# Reading a minibinder interface on a CoA-binding domain-containing protein

The target is a CoA-binding domain-containing protein: MITDLLNKQNVFAVVGVSKNPAKYGHQVYIDLKEAGYVVYAVNPTIDEVLGDRCYHSLSELPEMPDVVDTVVPPAVTERVVTECKELGIARVWMQPGSESEKAINFCVANNIKVVHDVCVMIKRRE

The starting minibinder has 66 residues: DKEAVQKALDFLGEQRRIYLDLHEKAVKAGDKASADKYESILMVYMKSNLALSDVDDILNGEGFYQ

Predicted starting complex, target first:
Amino acid sequence: MITDLLNKQNVFAVVGVSKNPAKYGHQVYIDLKEAGYVVYAVNPTIDEVLGDRCYHSLSELPEMPDVVDTVVPPAVTERVVTECKELGIARVWMQPGSESEKAINFCVANNIKVVHDVCVMIKRRE
Amino acid sequence: DKEAVQKALDFLGEQRRIYLDLHEKAVKAGDKASADKYESILMVYMKSNLALSDVDDILNGEGFYQ
Repeated sequence: MITDLLNKQNVFAVVGVSKNPAKYGHQVYIDLKEAGYVVYAVNPTIDEVLGDRCYHSLSELPEMPDVVDTVVPPAVTERVVTECKELGIARVWMQPGSESEKAINFCVANNIKVVHDVCVMIKRRE
Repeated sequence: DKEAVQKALDFLGEQRRIYLDLHEKAVKAGDKASADKYESILMVYMKSNLALSDVDDILNGEGFYQ
């Protein structure tokens, strides 16, 4: 499962990217971009990060991502996975602290591959 | 205090950077015990950063709690 989500051909959308370089979402975004992934930033309150366009929602993305990576509060993750089902996104990675048991169970019930309780930055280096 | 929150975020980010580097080196050296230890430490700093990031978002009217 982790290997499937970390496929270098996968397009990522990171939900919870911030302009503040000290914040976890910012670090996840730049880490994946520097690893060579196509990565989109999603945050409803900003229009750009590091000179790249930031989108306000998953539905606004120019292509549907293969993996949605969440770096948001658990309650927000619950809303994000509902949107993933609606858009046909089949892979979700919930970063440490972003997990919700309700959201995980929703993914499983709807055949969305879900990775949780591990960090993408750590696992991609293994 | 926004300055205090930013200082805490900076600390958590620096600890993450240090331990991520240590973890990567342990993995390359085949030292699974150290790699697992560093991952456990990283989880604490990453979760703490996310929680504090939410507080900062609320204070600034940003993100998903606007």

The site has three main parts. Target Lys23, Tyr24 and Gln27 lie where a loop runs into a helix. Target Met121 and Ile122 offer a hydrophobic patch bordered by charged residues. Target Val15, Pro44, Val72 and their neighbours form another largely nonpolar surface. The binder covers these with two helices and a C-terminal tail.

All structures and outcomes here are computed, so every statement about binding reflects a prediction and not a measurement. Each variant is built on, and compared with, the best design so far, called the working design.

## The helices, the tail and the chain ends

What does D57P do, late in the binder's second helix?

Prediction: It is damaging. Binder Asp57 forms a salt bridge with target Lys23, whereas proline makes no lasting contact. Neighbouring binder Asp56 also loses that lysine, and the tail loses a hydrogen bond to target Thr45, suggesting that proline disturbs the local backbone.

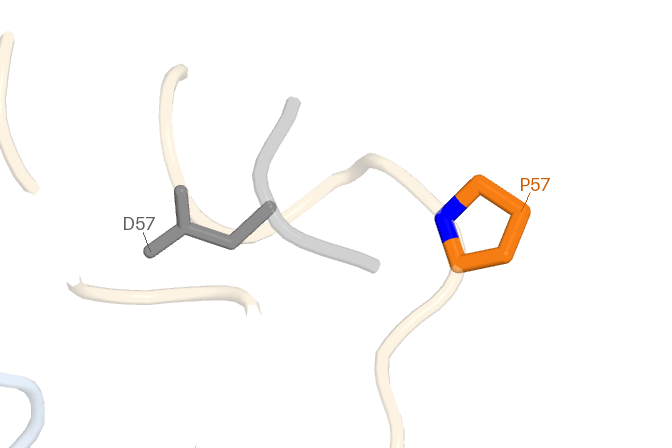
D57P, with the old binder overlaid on the new pose and no target residue near enough to draw; close-ups show old side chains gray, new ones orange and target residues blue. In every panel, a dashed line is a polar contact in that particular model; only those that persist from model to model count as bonds in the text.

How does K47H+F64L fare, changing the second helix and the tail?

Prediction: This is a poorer predicted binder. Binder His47 keeps target Pro96 and adds a hydrogen bond to the Gly97 backbone. In the tail, leucine reaches target Gly16 but gives up Val15, Pro44 and Val76. Losing the broad phenyl ring plausibly outweighs the gains, though neither mutation is tested alone.

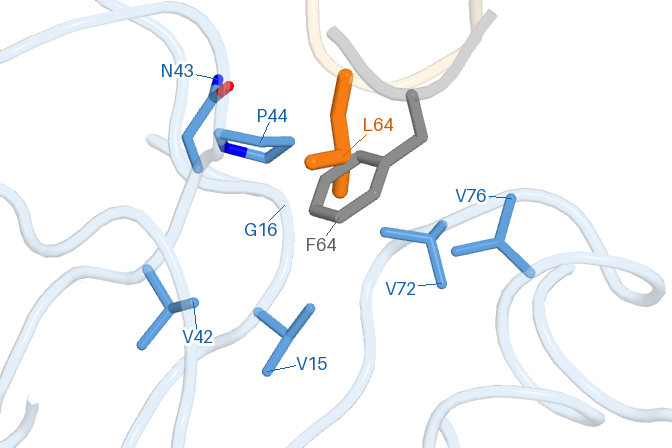
F64L among target Val15, Gly16, Asn43, Pro44, Val72 and Val76.

What about D10P+L20V, both in the first helix?

Prediction: The pair is damaging. Binder position 10 only grazes target Ala22 before and after, but proline lacks the backbone NH that a helix uses for hydrogen bonding. Shortening binder Leu20 keeps target Arg125 and loses Met121 and Ile122. Either change could contribute.

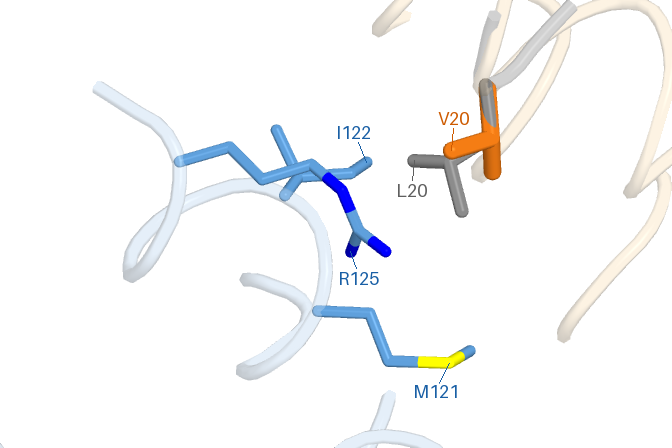
L20V beside target Met121, Ile122 and Arg125.

Does D1S+N60R, at the N-terminus and the end of the second helix, change anything?

Prediction: It is advantageous, and becomes the working design. Neither position touches the target steadily with either side chain, so the contacts do not explain the gain.

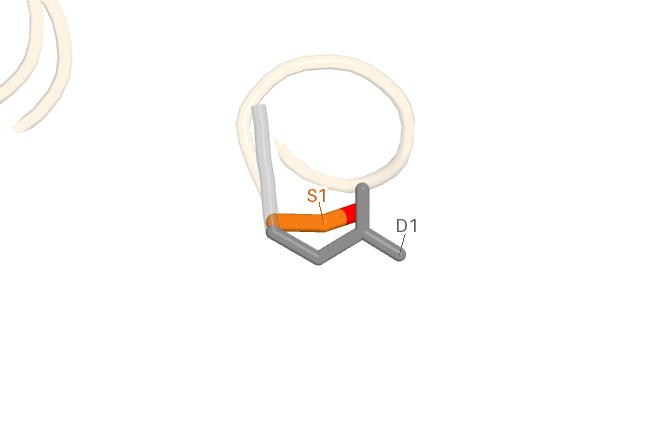
D1S, with no target residue near enough to draw.

What follows from E24D+N49V, one mutation in each helix?

Prediction: The variant is a poorer predicted binder. Binder Asp24 rests against target Arg125, as glutamate does. Binder Val49 still meets target Lys23 and Tyr24, but cannot reproduce asparagine's hydrogen bonds to the backbone of Ala22 and Tyr24. That loss is the likelier cause.

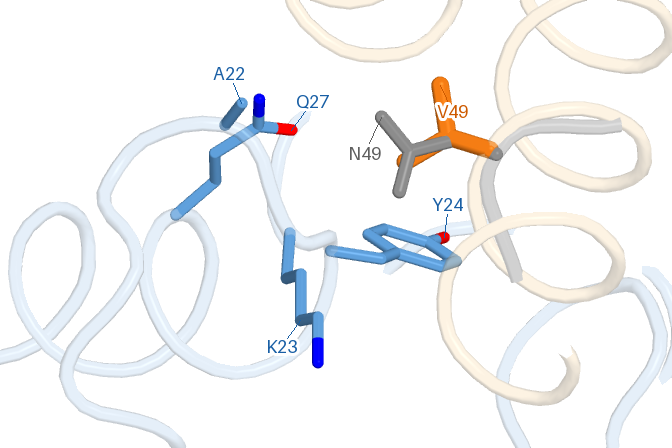
N49V facing target Ala22, Lys23, Tyr24 and Gln27.

How does the tail respond to Y65N?

Prediction: This is a better predicted binder, and the mutation is carried forward. Binder Tyr65 lies against target Pro73, while asparagine has no steady partner. Elsewhere, binder Leu50 gains target Tyr24 and binder Val27 leaves target Glu126. The helices may settle differently, but the contacts give no clear reason.

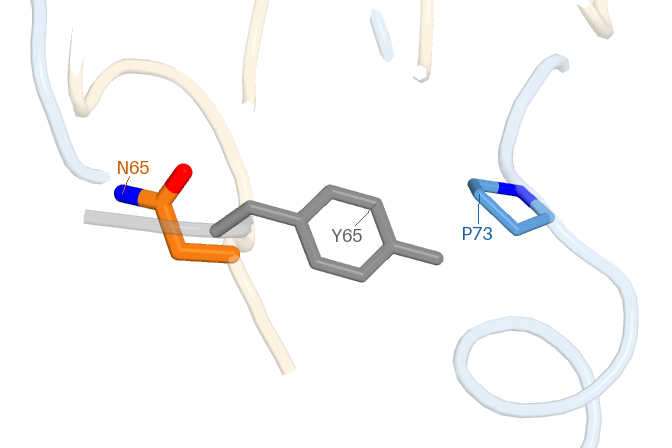
Y65N near target Pro73.

## The helical face, from target Tyr24 to Ile122

What happens with L42W+N49Q in the second helix?

Prediction: It is severely damaging. Binder Leu42 touches only target Ile122, whereas tryptophan also spreads across Tyr24, Cys119 and Met121. Meanwhile, binder Met46 loses target Cys119 and Ile122. Binder Gln49 preserves the backbone hydrogen bonds but stops packing against target Tyr24. The indole may crowd out methionine, although the longer glutamine could share the blame.

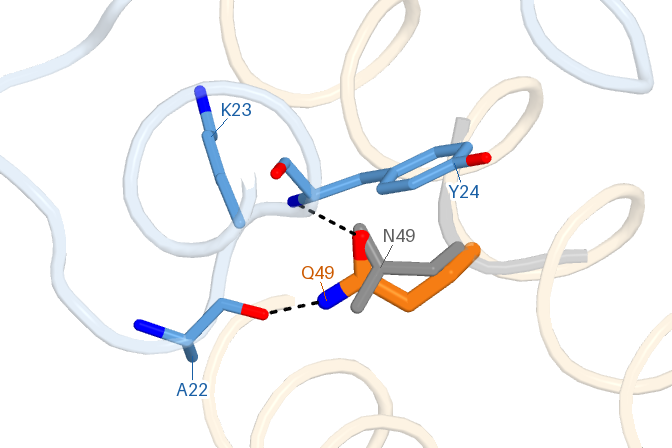
N49Q beside target Ala22, Lys23 and Tyr24.

Where does L20F+E39R, spanning both helices, leave the design?

Prediction: It is tolerated, with no real change, and is not adopted. Binder Phe20 meets the same target Met121 and Arg125 as leucine. Binder Glu39 pairs with target Lys123 but sits near the like-charged Glu126; arginine pairs with Glu126 instead. Exchanging one salt bridge for another may be an even trade.

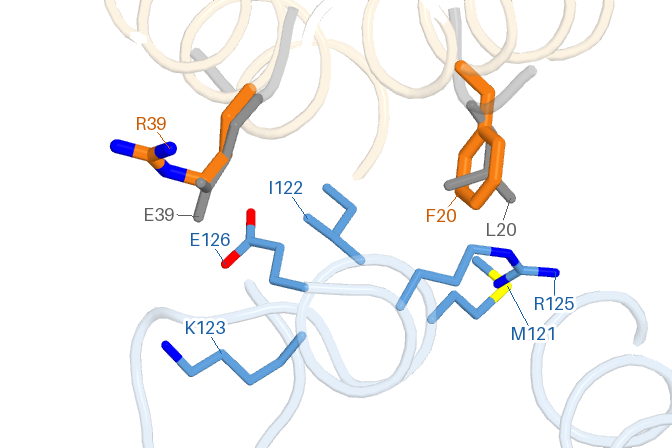
L20F+E39R with target Met121, Ile122, Lys123, Arg125 and Glu126.

And N49W on its own?

Prediction: The result is neutral, so the working design keeps Asn49. Tryptophan retains a hydrogen bond to the target Ala22 backbone, loses the one to Tyr24, and extends its packing to Ala22 and Gln27. The position appears to have room for bulk, with added packing perhaps offsetting the lost bond.

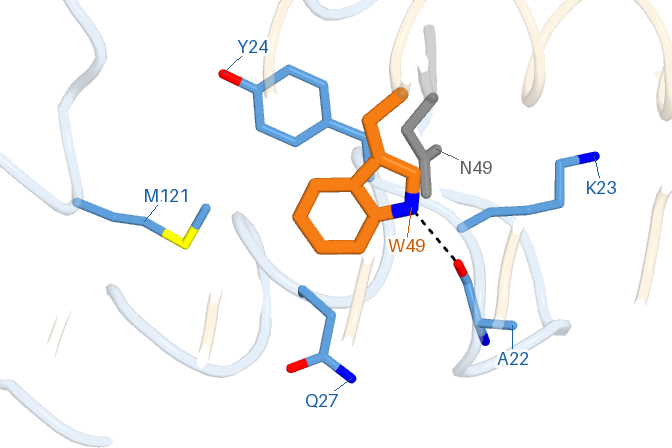
N49W among target Ala22, Lys23, Tyr24, Gln27 and Met121.

## Contacts with the target's loops

What is the effect of E39Q+F64E, in the second helix and the tail?

Prediction: The combination is damaging. Binder Gln39 stays on target Ile122, shedding both the salt bridge to Lys123 and the repulsion from Glu126. Binder Glu64 loses all of phenylalanine's packing, and the tail's hydrogen bond to target Thr45 disappears. A carboxylate probably suits this largely nonpolar surface poorly.

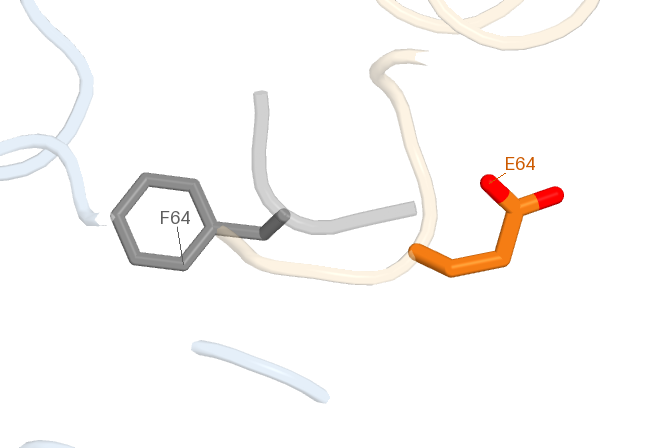
F64E, with the old binder overlaid on the new pose and no target residue near enough to draw.

How does Q6L+L50M, one mutation in each helix, compare?

Prediction: It gives a poorer predicted binder. Binder Gln6 hydrogen-bonds to target Asn20, which leucine merely brushes. Binder Met50 keeps leucine's target partners, Tyr24, Val71, Val72, Gly97 and Ser98. The missing hydrogen bond is the visible loss, though holding a flexible methionine in place may also carry a cost.

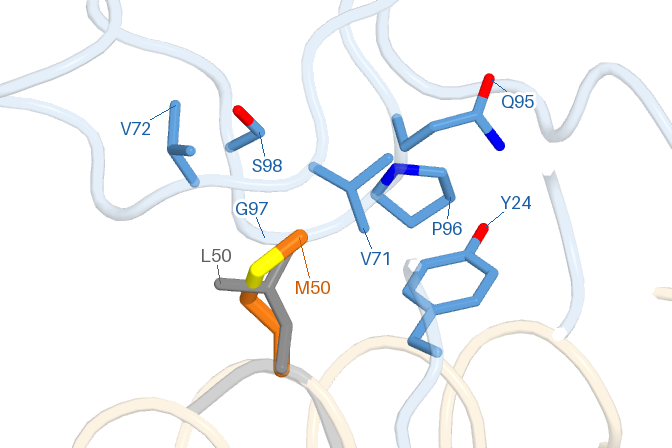
L50M among target Tyr24, Val71, Val72, Gly97 and Ser98.

What does D56M do, late in the second helix?

Prediction: This single mutation is strongly damaging. Binder Asp56 both lies against target Lys23 and forms a salt bridge with it; methionine does neither. Binder Gly63 also loses its backbone hydrogen bond to target Thr45, so the charge pair may help position the tail.

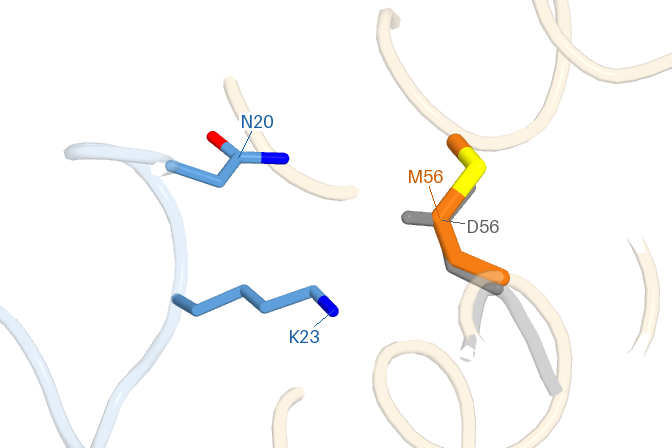
D56M near target Asn20 and Lys23.

What comes of R16I+N49D, midway along the two helices?

Prediction: The variant is a much better predicted binder and becomes the working design. Binder Ile16 keeps arginine's contact with target Gln27 but not Tyr24, and the backbone of binder Gly13 gains a hydrogen bond to that glutamine. Binder Asp49 still packs against target Lys23 and Tyr24, bonding to the backbone of Tyr24 but no longer Ala22.

Both mutations make the binder more negative near target Lys23, and aspartate generally suits the exposed NH groups at the start of a helix. The smaller isoleucine may also allow a closer approach. These are inferences, and the credit belongs to the pair.

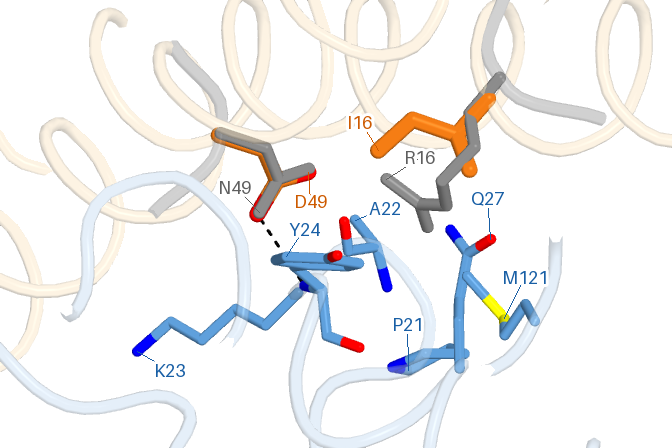
R16I+N49D with target Ala22, Lys23, Tyr24, Gln27 and Met121.

## Around target Met121 and its charged rim

What does E39R+K47R bring to the second helix?

Prediction: It is tolerated without benefit, and is not kept. Binder Arg39 again trades target Lys123 for Glu126. Binder Arg47 stays on target Pro96 and adds salt bridges to Glu99 and Asp117. The new charge pairs may only repay the cost of displacing water from those groups.

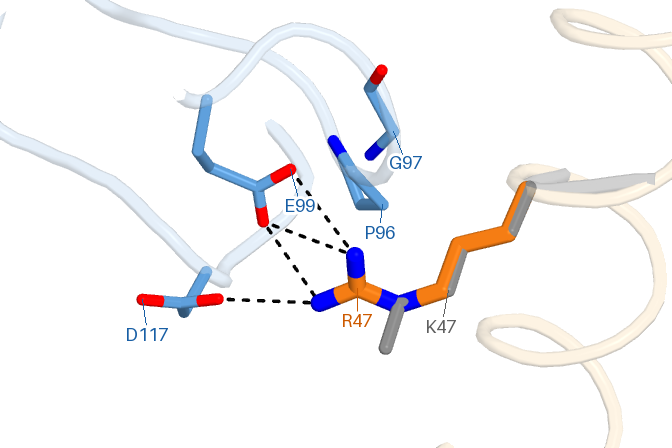
K47R beside target Pro96, Gly97, Glu99 and Asp117.

How does L20V behave alone?

Prediction: It makes essentially no difference, and the working design retains Leu20. Valine keeps target Arg125 and loses Met121, while packing is gained elsewhere, including binder Ile16 against target Tyr24. This points toward proline as the trouble in D10P+L20V, although the surrounding design has since changed.

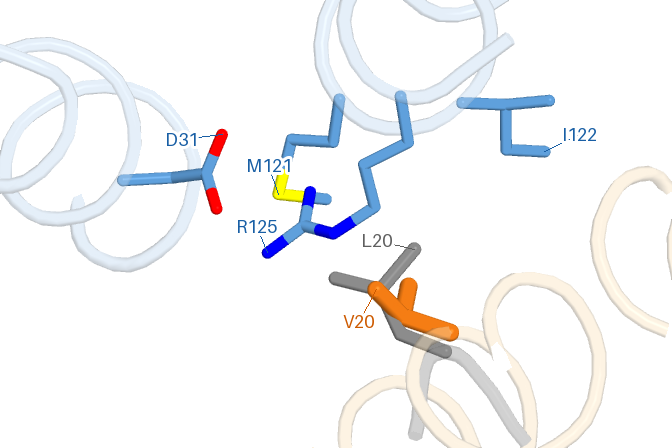
L20V near target Asp31, Met121, Ile122 and Arg125.

What results from L20F+D49L, across the two helices?

Prediction: This is a much poorer predicted binder. Binder Phe20 adds target Ile122, but binder Leu49 loses both target Lys23 and the hydrogen bond to the Tyr24 backbone. Binder Gly13 and Ile16 also part from target Gln27. Since L20F is tolerated alongside E39R, removing the aspartate is the more probable cause.

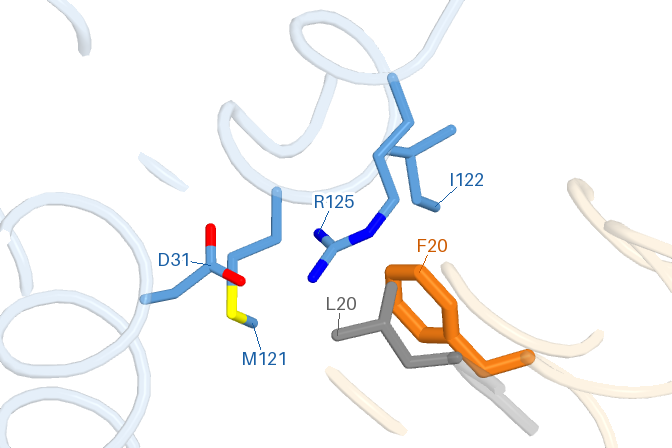
L20F near target Asp31, Met121, Ile122 and Arg125.

## The whole interface

The best design carries D1S+R16I+N49D+N60R+Y65N and is a much better predicted binder than the start: SKEAVQKALDFLGEQIRIYLDLHEKAVKAGDKASADKYESILMVYMKSDLALSDVDDILRGEGFNQ

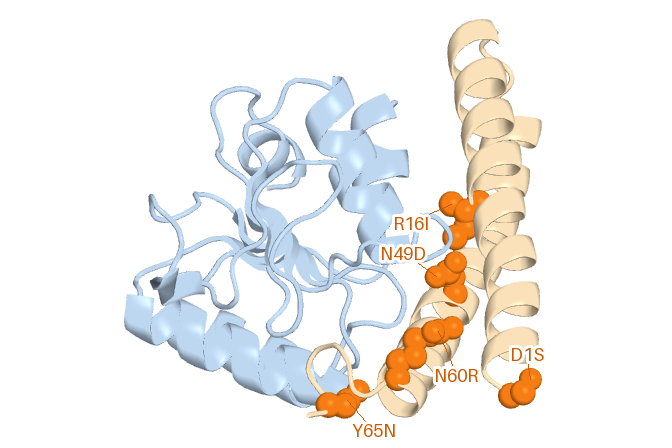
The final complex, with the target pale blue, the binder pale orange and side chains that differ from the start as orange spheres.

The predictions favor acidic side chains around target Lys23, with binder Asp56 and Asp57 supplying salt bridges. At binder position 49 they favor a side chain that hydrogen-bonds to the target backbone, with aspartate, paired with Ile16, faring best. They also support keeping binder Gln6 as a polar partner for target Asn20.

Hydrophobic packing carries much of the remaining modelled interface: binder Leu42 and Met46 against target Ile122, binder Leu50 against target Tyr24 and Val71, and aromatic binder Phe64 against target Val15 and Val72. Next door, binder position 65 does better with asparagine than tyrosine. Binder position 20 accepts several hydrophobic sizes, and arginines at 39 and 47 bring no predicted gain.

The predictions argue against prolines in the helices and against losing the charge at binder position 56. With less certainty, because these mutations come in pairs, they also disfavor an aliphatic residue at 49, tryptophan at 42, and a smaller or charged residue at 64.